Designing a Minibinder for an Oceanirhabdus PRC-Barrel Protein

The target is a PRC-barrel domain-containing protein from Oceanirhabdus.

Target sequence: MYRKYDFMSMEIYNLKGKRLGTVNDICFNFSKNTVVGFTVESAIPFKKNGFIHKNDVIYFNDNMIAKDFGVIEGIPLKNILNMDVYNLDGHIVGIVSDVIIDKELRLVGLVLSGGLLKDIFQGRRIISVKRIILGEENIIYYGKERIMFRNLVHI

Starting binder sequence: MEEVSKEKMKKLDELLRKHGVALKQVMKYFKSMGIPITEESVSKILRLALSKKTADEIMKEVFGK

Modelled complex:
Amino acid sequence: MYRKYDFMSMEIYNLKGKRLGTVNDICFNFSKNTVVGFTVESAIPFKKNGFIHKNDVIYFNDNMIAKDFGVIEGIPLKNILNMDVYNLDGHIVGIVSDVIIDKELRLVGLVLSGGLLKDIFQGRRIISVKRIILGEENIIYYGKERIMFRNLVHI
Amino acid sequence: MEEVSKEKMKKLDELLRKHGVALKQVMKYFKSMGIPITEESVSKILRLALSKKTADEIMKEVFGK
Repeated sequence: MYRKYDFMSMEIYNLKGKRLGTVNDICFNFSKNTVVGFTVESAIPFKKNGFIHKNDVIYFNDNMIAKDFGVIEGIPLKNILNMDVYNLDGHIVGIVSDVIIDKELRLVGLVLSGGLLKDIFQGRRIISVKRIILGEENIIYYGKERIMFRNLVHI
Repeated sequence: MEEVSKEKMKKLDELLRKHGVALKQVMKYFKSMGIPITEESVSKILRLALSKKTADEIMKEVFGK
């Protein structure tokens, strides 16, 4: 399972070994719950905006190997971070602090913060993206009120 | 579900997209929760996902004709 940190600043090369740039952000399709691609801080002089569609990613680990740039698509993670998450009763569940992405670039979960002190003493909640609606300014979570805590004090 | 016409569902999809809301997620909500799709149930979930004003405007345009 991957978090935002695993992708940010990842170096990107093409099949000929040319450096294309670094990963700047992750973009999602919430109707399909998938990564659609990555925005790129381009190394190419005349390209200010780079985008690598997920289907053009050949391999990734410490670095990314990709075919070429495409058209920007999807909702960037920077637009989702710090969004409030509410339940069906309108009560706050938490604030988006991270994502959980699998090896197939599927968006699996959102990591929610309850605030610094609550995170230290109770950890952070993880919710399934199968049970959300991305709203205009917030997220609705309609899953079971299950709390999965991780102690992140040593981060 | 079948009671809301295809035409109204297409209009709802168009309007929701303008506000960044995926109809697919809304439909998954109804299916997952076992909630029948009615004008009332659609209005309620849209008021949570959007502002009350925006939700009511969308509902009027789709259903209030």

All structures here are computed, and the effects on binding are estimates drawn from them that no experiment has tested.

If you tried p.Ala22Tyr, p.Tyr29Glu and p.Met33Ile together in the binder, what would you anticipate? A large decline in predicted binding. The mutant cannot be placed reliably on the target. In the parent sequence, our best design at any given point, Ala22 touches the target's Ser31, Tyr29 rests against its Leu88, Ile133 and Tyr142, and Met33 also meets Tyr142. Putting charged glutamate on that greasy patch seems costly, but we cannot separate the changes.

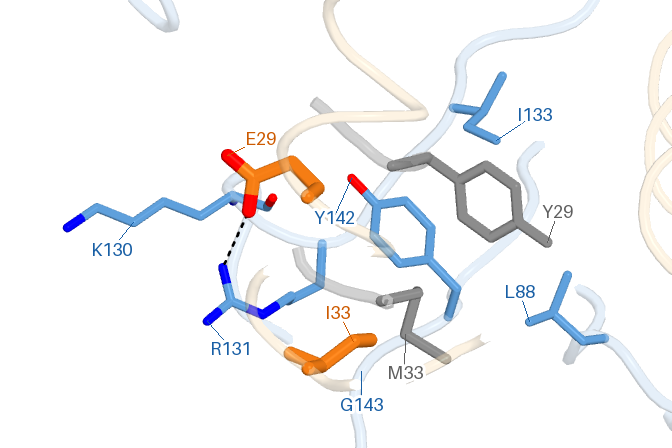
Changes p.Tyr29Glu and p.Met33Ile near the target's Leu88, Ile133 and Tyr142, with old side chains gray, new ones orange and target residues blue. Here and below, any dashes link polar atoms that lie close in one sampled model; the description keeps to bonds found in a majority of the models.

Can p.Ser32Asp, in the binder's second helix, be regarded as beneficial? Yes, the prediction is that it helps. Serine hydrogen-bonds to the target's Arg131. Aspartate forms a salt bridge with that arginine and a hydrogen bond to the target's Tyr142, while the binder's Lys28 gains a hydrogen bond to the backbone of target Lys130. A negative charge appears to suit this positive corner, and Asp32 joins the parent sequence.

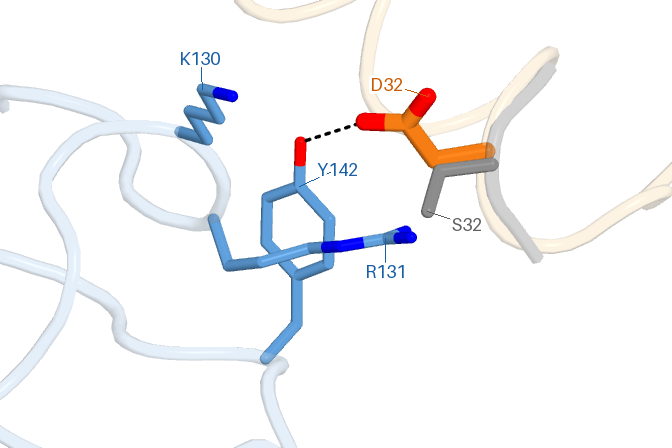
Change p.Ser32Asp beside the target's Lys130, Arg131 and Tyr142.

Would the binder bind better or worse after p.His19Met? Much worse, according to the prediction. His19, in the first helix, lies against the target's Glu136 and hydrogen-bonds to it. Methionine has no side-chain donor and only grazes the glutamate, so the lost bond probably matters.

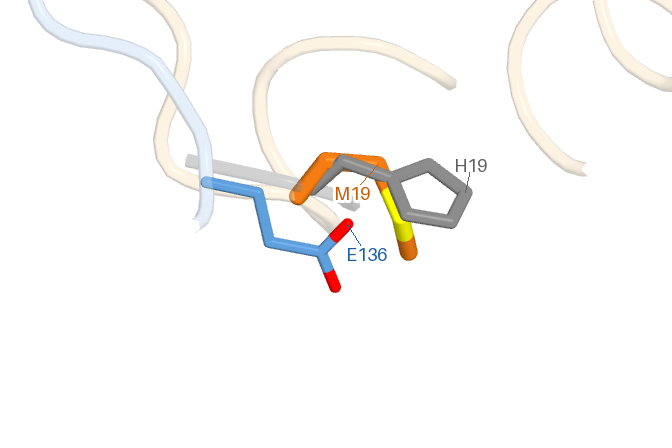
Change p.His19Met beside the target's Glu136.

What outcome would you anticipate from p.Ile45Tyr, in the third helix? A steep decline in predicted binding. Ile45 makes a hydrophobic contact with the target's Ile133, whereas the tyrosine mutant finds no dependable position. Perhaps a long ring with a polar tip cannot fit where the compact isoleucine sits.

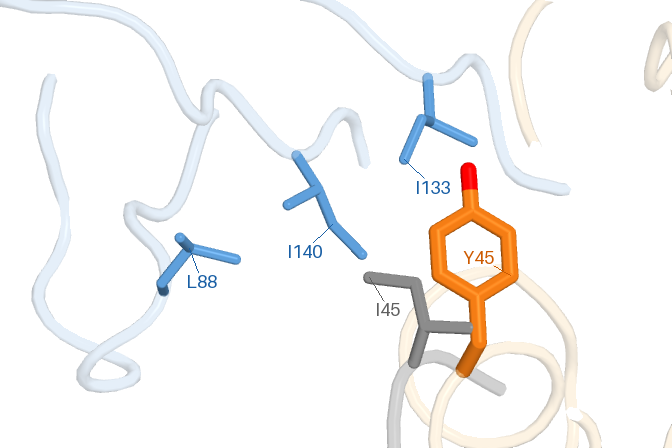
Change p.Ile45Tyr near the target's Leu88, Ile133 and Ile140.

Is the combination of p.His19Asp, p.Ala49Leu and p.Thr54Arg beneficial? No, it is predicted to be strongly detrimental. Leu49 keeps alanine's backbone hydrogen bond with the target's Glu136 and adds contacts to its Ile133, Gly135 and Ile140. But Asp19 replaces a hydrogen bond to Glu136 with a like charge, and Arg54 has no lasting contact where threonine brushed that glutamate. Trouble at position 19 would agree with the methionine mutant, although it is not isolated here.

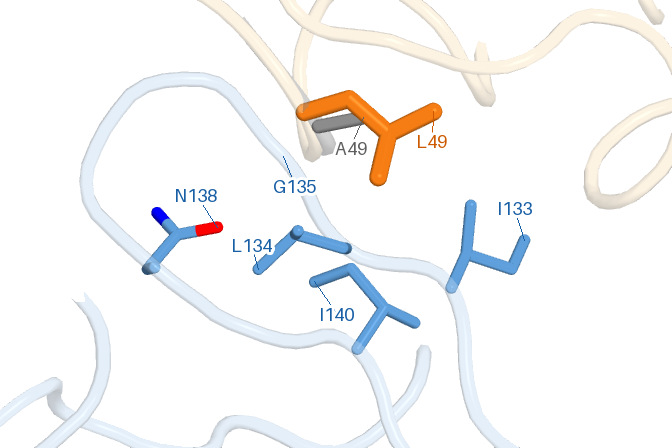
Change p.Ala49Leu near the target's Ile133, Gly135 and Ile140.

Would binding be better or worse after p.Asp32Gln, p.Ala49Leu and p.Leu50Lys? Far worse in the model, which yields no trustworthy arrangement of the complex. Neutral glutamine cannot keep the salt bridge to the target's Arg131, and both of the other changes fall on residues that meet its Glu136. Any of them could contribute.

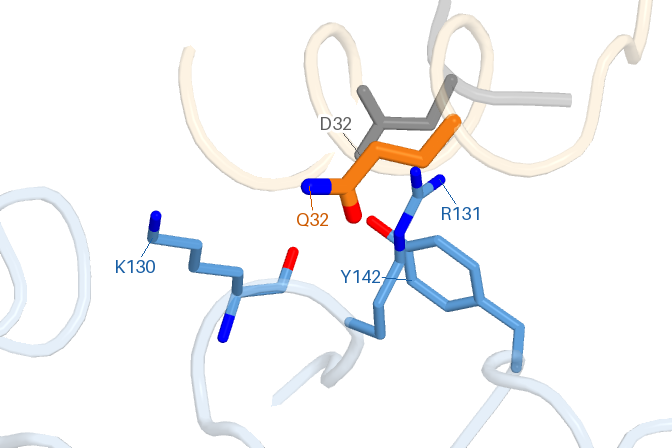
Change p.Asp32Gln near the target's Lys130, Arg131 and Tyr142, with the mutant laid onto the earlier design's pose.

If you tried p.Lys24Ala in the second helix, what would you expect? Essentially no difference in predicted binding. Lysine only skims the target's Ser31 in the parent sequence, and alanine does likewise, so the long charged side chain seems to contribute little. With nothing gained, Lys24 stays.

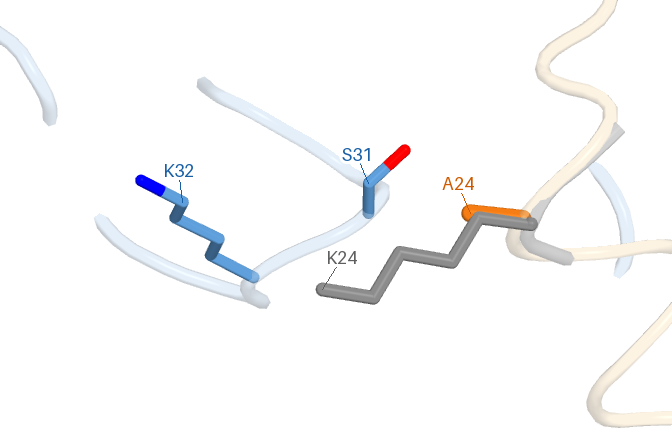
Change p.Lys24Ala near the target's Ser31 and Lys32.

Can p.Val21Gln, p.Met33Trp and p.Ile45Val together be called beneficial? No, they are computed to be very harmful. The mutant's placement becomes uncertain. The original residues lie against the target's Gly135, Tyr142 and Ile133, respectively. One nonpolar contact residue turns polar, another grows and another shrinks, and we cannot tell which matters most.

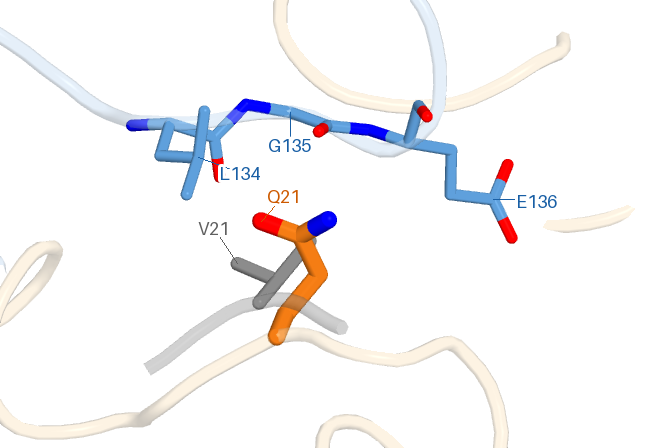
Change p.Val21Gln near the target's Leu134, Gly135 and Glu136.

Would the binder do better or worse with p.Val26Pro? Much worse, the prediction says. Valine is only in faint contact with the target's Ile133, while proline meets both that residue and Tyr142. However, the binder shifts: Val21 leaves the target's Gly135, and Gln25 loses its hold on the target's Phe30. Proline lacks the backbone NH that a helix relies on, so it may distort the second helix, and the fresh contacts do not appear to compensate.

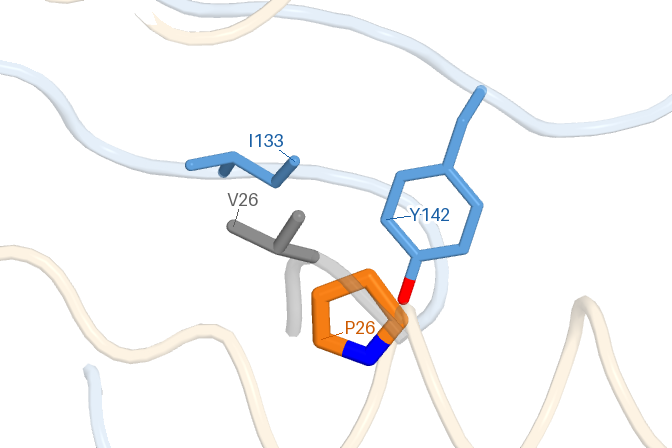
Change p.Val26Pro near the target's Ile133 and Tyr142, with the old binder laid onto the new pose.

What would you anticipate from p.Asp32Gly? A large predicted decline. Glycine keeps none of aspartate's contacts with the target's Arg131 and Tyr142, and the binder's Lys28 loses its hydrogen bond to target Lys130. Glycine also tends to loosen helices. Together with the comparison to serine, this suggests that the carboxylate is valuable.

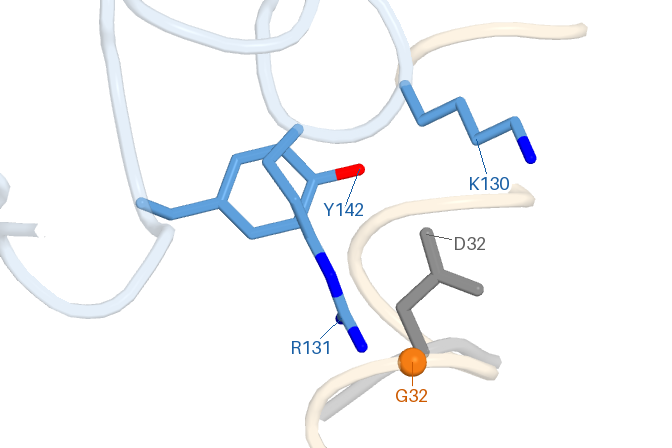
Change p.Asp32Gly near the target's Lys130, Arg131 and Tyr142.

Is p.Gln25Tyr, in the second helix, beneficial for engaging the target? No, it is predicted to be highly detrimental. Glutamine hydrogen-bonds to the target's backbone at Phe30, Ile132 and Leu134. Tyrosine touches more of the surface and bonds to the backbone at Phe30 and Ser31, but gives up the bonds to Ile132 and Leu134. An amide, with separate donor and acceptor groups, probably satisfies this stretch of backbone better than a hydroxyl can.

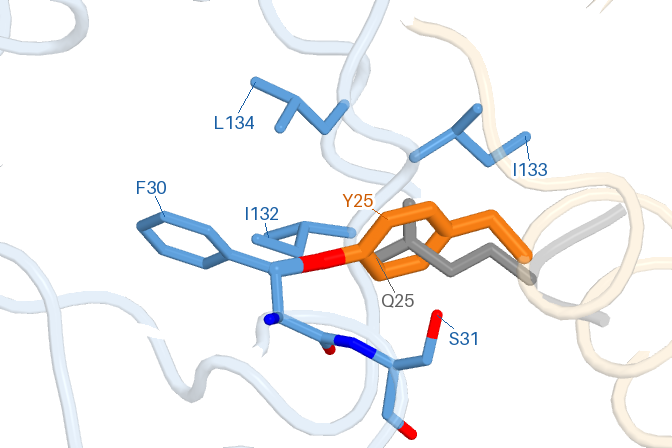
Change p.Gln25Tyr among the target's Phe30, Ser31, Ile132, Ile133 and Leu134.

Would binding be better or worse after p.Leu48Lys, in the third helix? Neither, it is expected to be similar. Like leucine, lysine lies against the target's Leu88 and Ile140 and keeps a backbone hydrogen bond to its Asn138. It also bonds to the Leu88 backbone, while the binder's Lys28 trades its hydrogen bond to target Lys130 for a simple contact. Lysine's hydrocarbon stem can apparently stand in for leucine, but the parent sequence keeps Leu48.

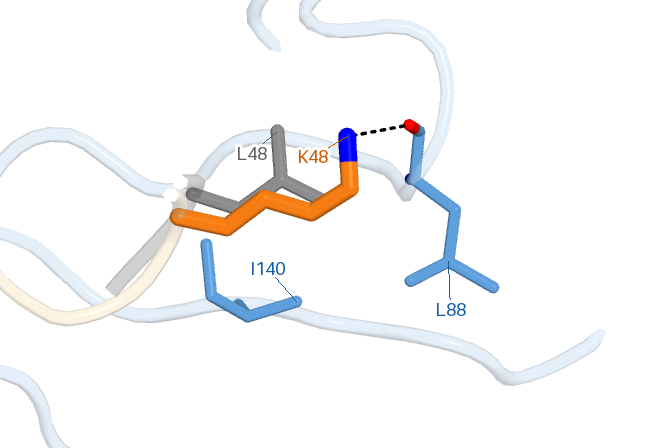
Change p.Leu48Lys beside the target's Leu88 and Ile140.

Suppose you tried p.Ala22Tyr, p.Gln25Val and p.Leu50Tyr: what would follow? A sharp fall in predicted binding. No reliable complex emerges. Valine cannot make glutamine's side-chain hydrogen bonds to the target backbone, which is a plausible cause. Still, the tyrosines add bulk where Ala22 brushed the target's Ser31 and Leu50 met its Glu136, and they may share the blame.

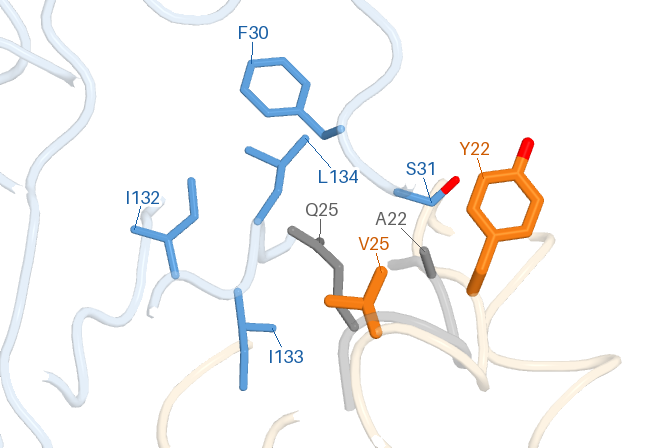
Changes p.Gln25Val and p.Ala22Tyr near the target's Phe30, Ser31 and Ile133.

Can p.Val21Phe, in the loop after the first helix, be regarded as beneficial? No, the modelled effect is strongly detrimental. The ring keeps valine's contact with the target's Gly135 and reaches its Ile133. Yet the binder's His19 comes away from target Glu136, and Gln25 loses its hydrogen bond to target Phe30. Despite a new backbone bond from the binder's Ser51 to Glu136, the extra bulk seems to dislodge more useful interactions than it creates.

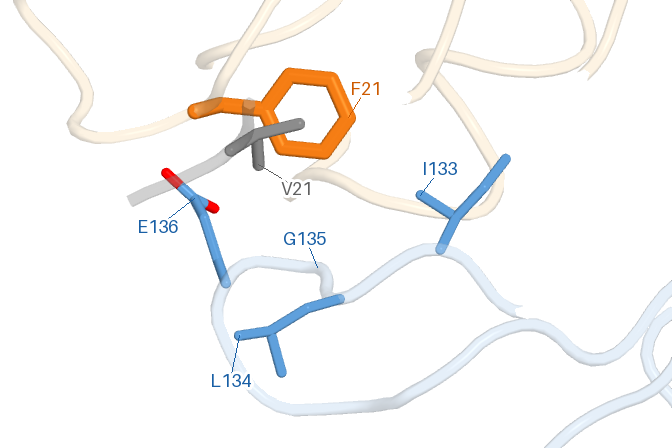
Change p.Val21Phe near the target's Ile133, Gly135 and Glu136.

Would the binder bind better or worse after p.Ala22Phe, p.Met27Lys and p.Ser51Thr? Better, by prediction. Where alanine hardly reached the target's Ser31, Phe22 nestles against its hydrophobic Phe30, Ile75 and Leu134. Ser51 had no consistent contact, but Thr51 hydrogen-bonds to the target's Glu136 through backbone and side chain and touches its Glu137. The binder's Thr54 now bonds to Glu136 too, although Gln25 loses its bond to target Ile132. Position 27 stays clear of the target throughout. Both the ring and the threonine could be helping, and all three changes enter the parent sequence.

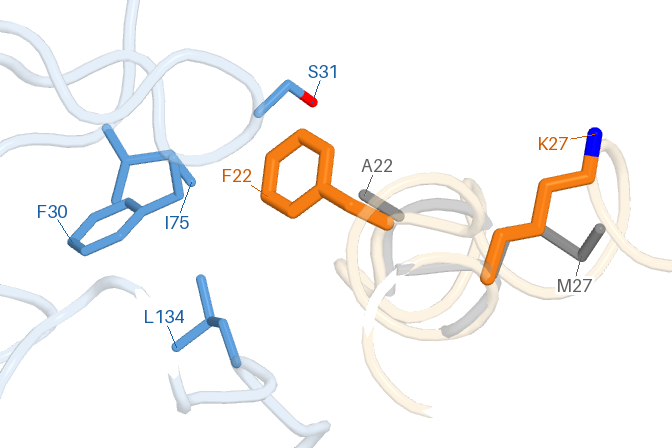
Changes p.Ala22Phe and p.Met27Lys, shown with the target's Phe30, Ser31, Ile75 and Leu134.

What would you anticipate from p.Gly20Ala, p.Tyr29Met and p.Leu50Ala? A large decline in computed binding. Met29 retains tyrosine's partners on the target, Leu88, Ile133 and Tyr142, but Ala50 has a lighter touch on its Glu136 than leucine had, and Ala20 loses glycine's faint contact with its Leu134. The binder's Val21 and Phe22 rearrange, and His19 loses its hydrogen bond to Glu136. Replacing a flexible glycine may strain this loop, though no change is tested alone.

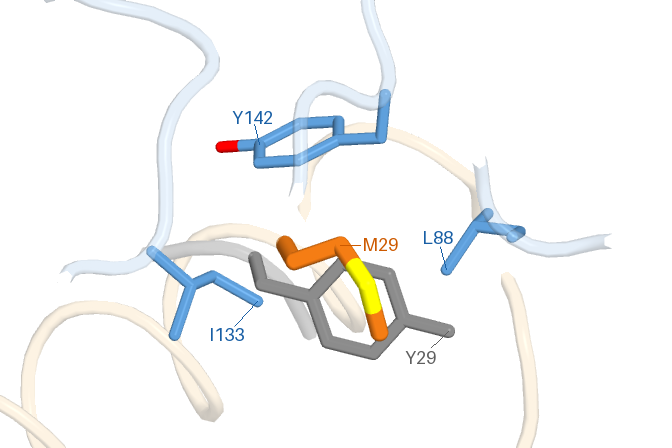
Change p.Tyr29Met against the target's Leu88, Ile133 and Tyr142.

Is p.Lys28Arg, in the second helix, beneficial? No, it is predicted to be inconsequential. Lysine leans on the target's Lys130, close to the like charge of its Arg131. Arginine only brushes the target's Asn33, Lys130 and Tyr142, while the binder's Val26 settles against target Ile133. These small differences seem to balance, and Lys28 remains.

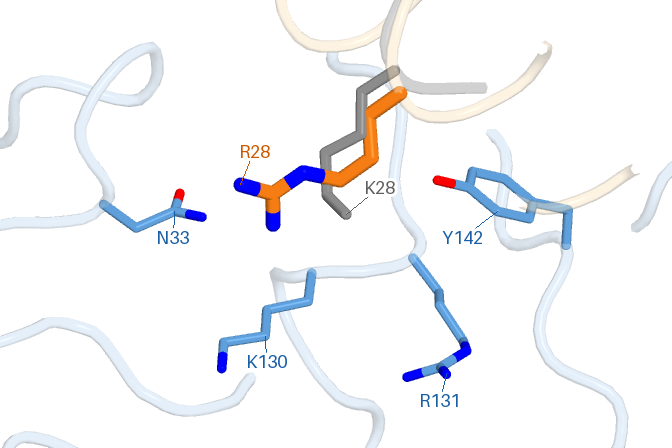
Change p.Lys28Arg near the target's Asn33, Lys130, Arg131 and Tyr142.

The best design overall therefore carries p.Ala22Phe, p.Met27Lys, p.Ser32Asp and p.Ser51Thr. Its interface is modelled with confidence, and it is predicted to bind far better than the starting binder.

Final binder sequence: MEEVSKEKMKKLDELLRKHGVFLKQVKKYFKDMGIPITEESVSKILRLALTKKTADEIMKEVFGK

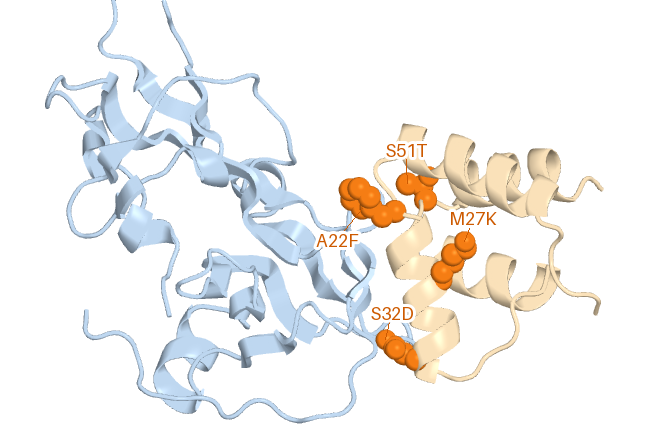
The whole final complex, with the target pale blue, the binder pale orange and side chains that differ from the start as orange spheres.

So what does this target want from a binder? The predictions favor hydrophobic cover for its Leu88, Ile133, Ile140 and Tyr142, supplied by the binder's Tyr29, Met33, Ile45 and Leu48. They also favor a design with Phe22 against the target's Phe30, Ile75 and Leu134, though that ring is never tested alone.

Around this cover, the predictions favor well-matched polar groups on the binder: aspartate at 32 for the target's Arg131 and Tyr142, glutamine at 25 for its exposed backbone, and hydrogen-bond donors for its Glu136, namely His19, Thr51, Thr54 and the backbone of Ala49. Binder positions 24, 28 and 48 tolerate the substitutions tried.

They disfavor bulky rings at binder positions 21, 25 and 45, proline at 26, and removal of the hydrogen-bonding side chains at 19 and 32. On this surface, extra contact tends not to pay when it costs an existing hydrogen bond to Glu136.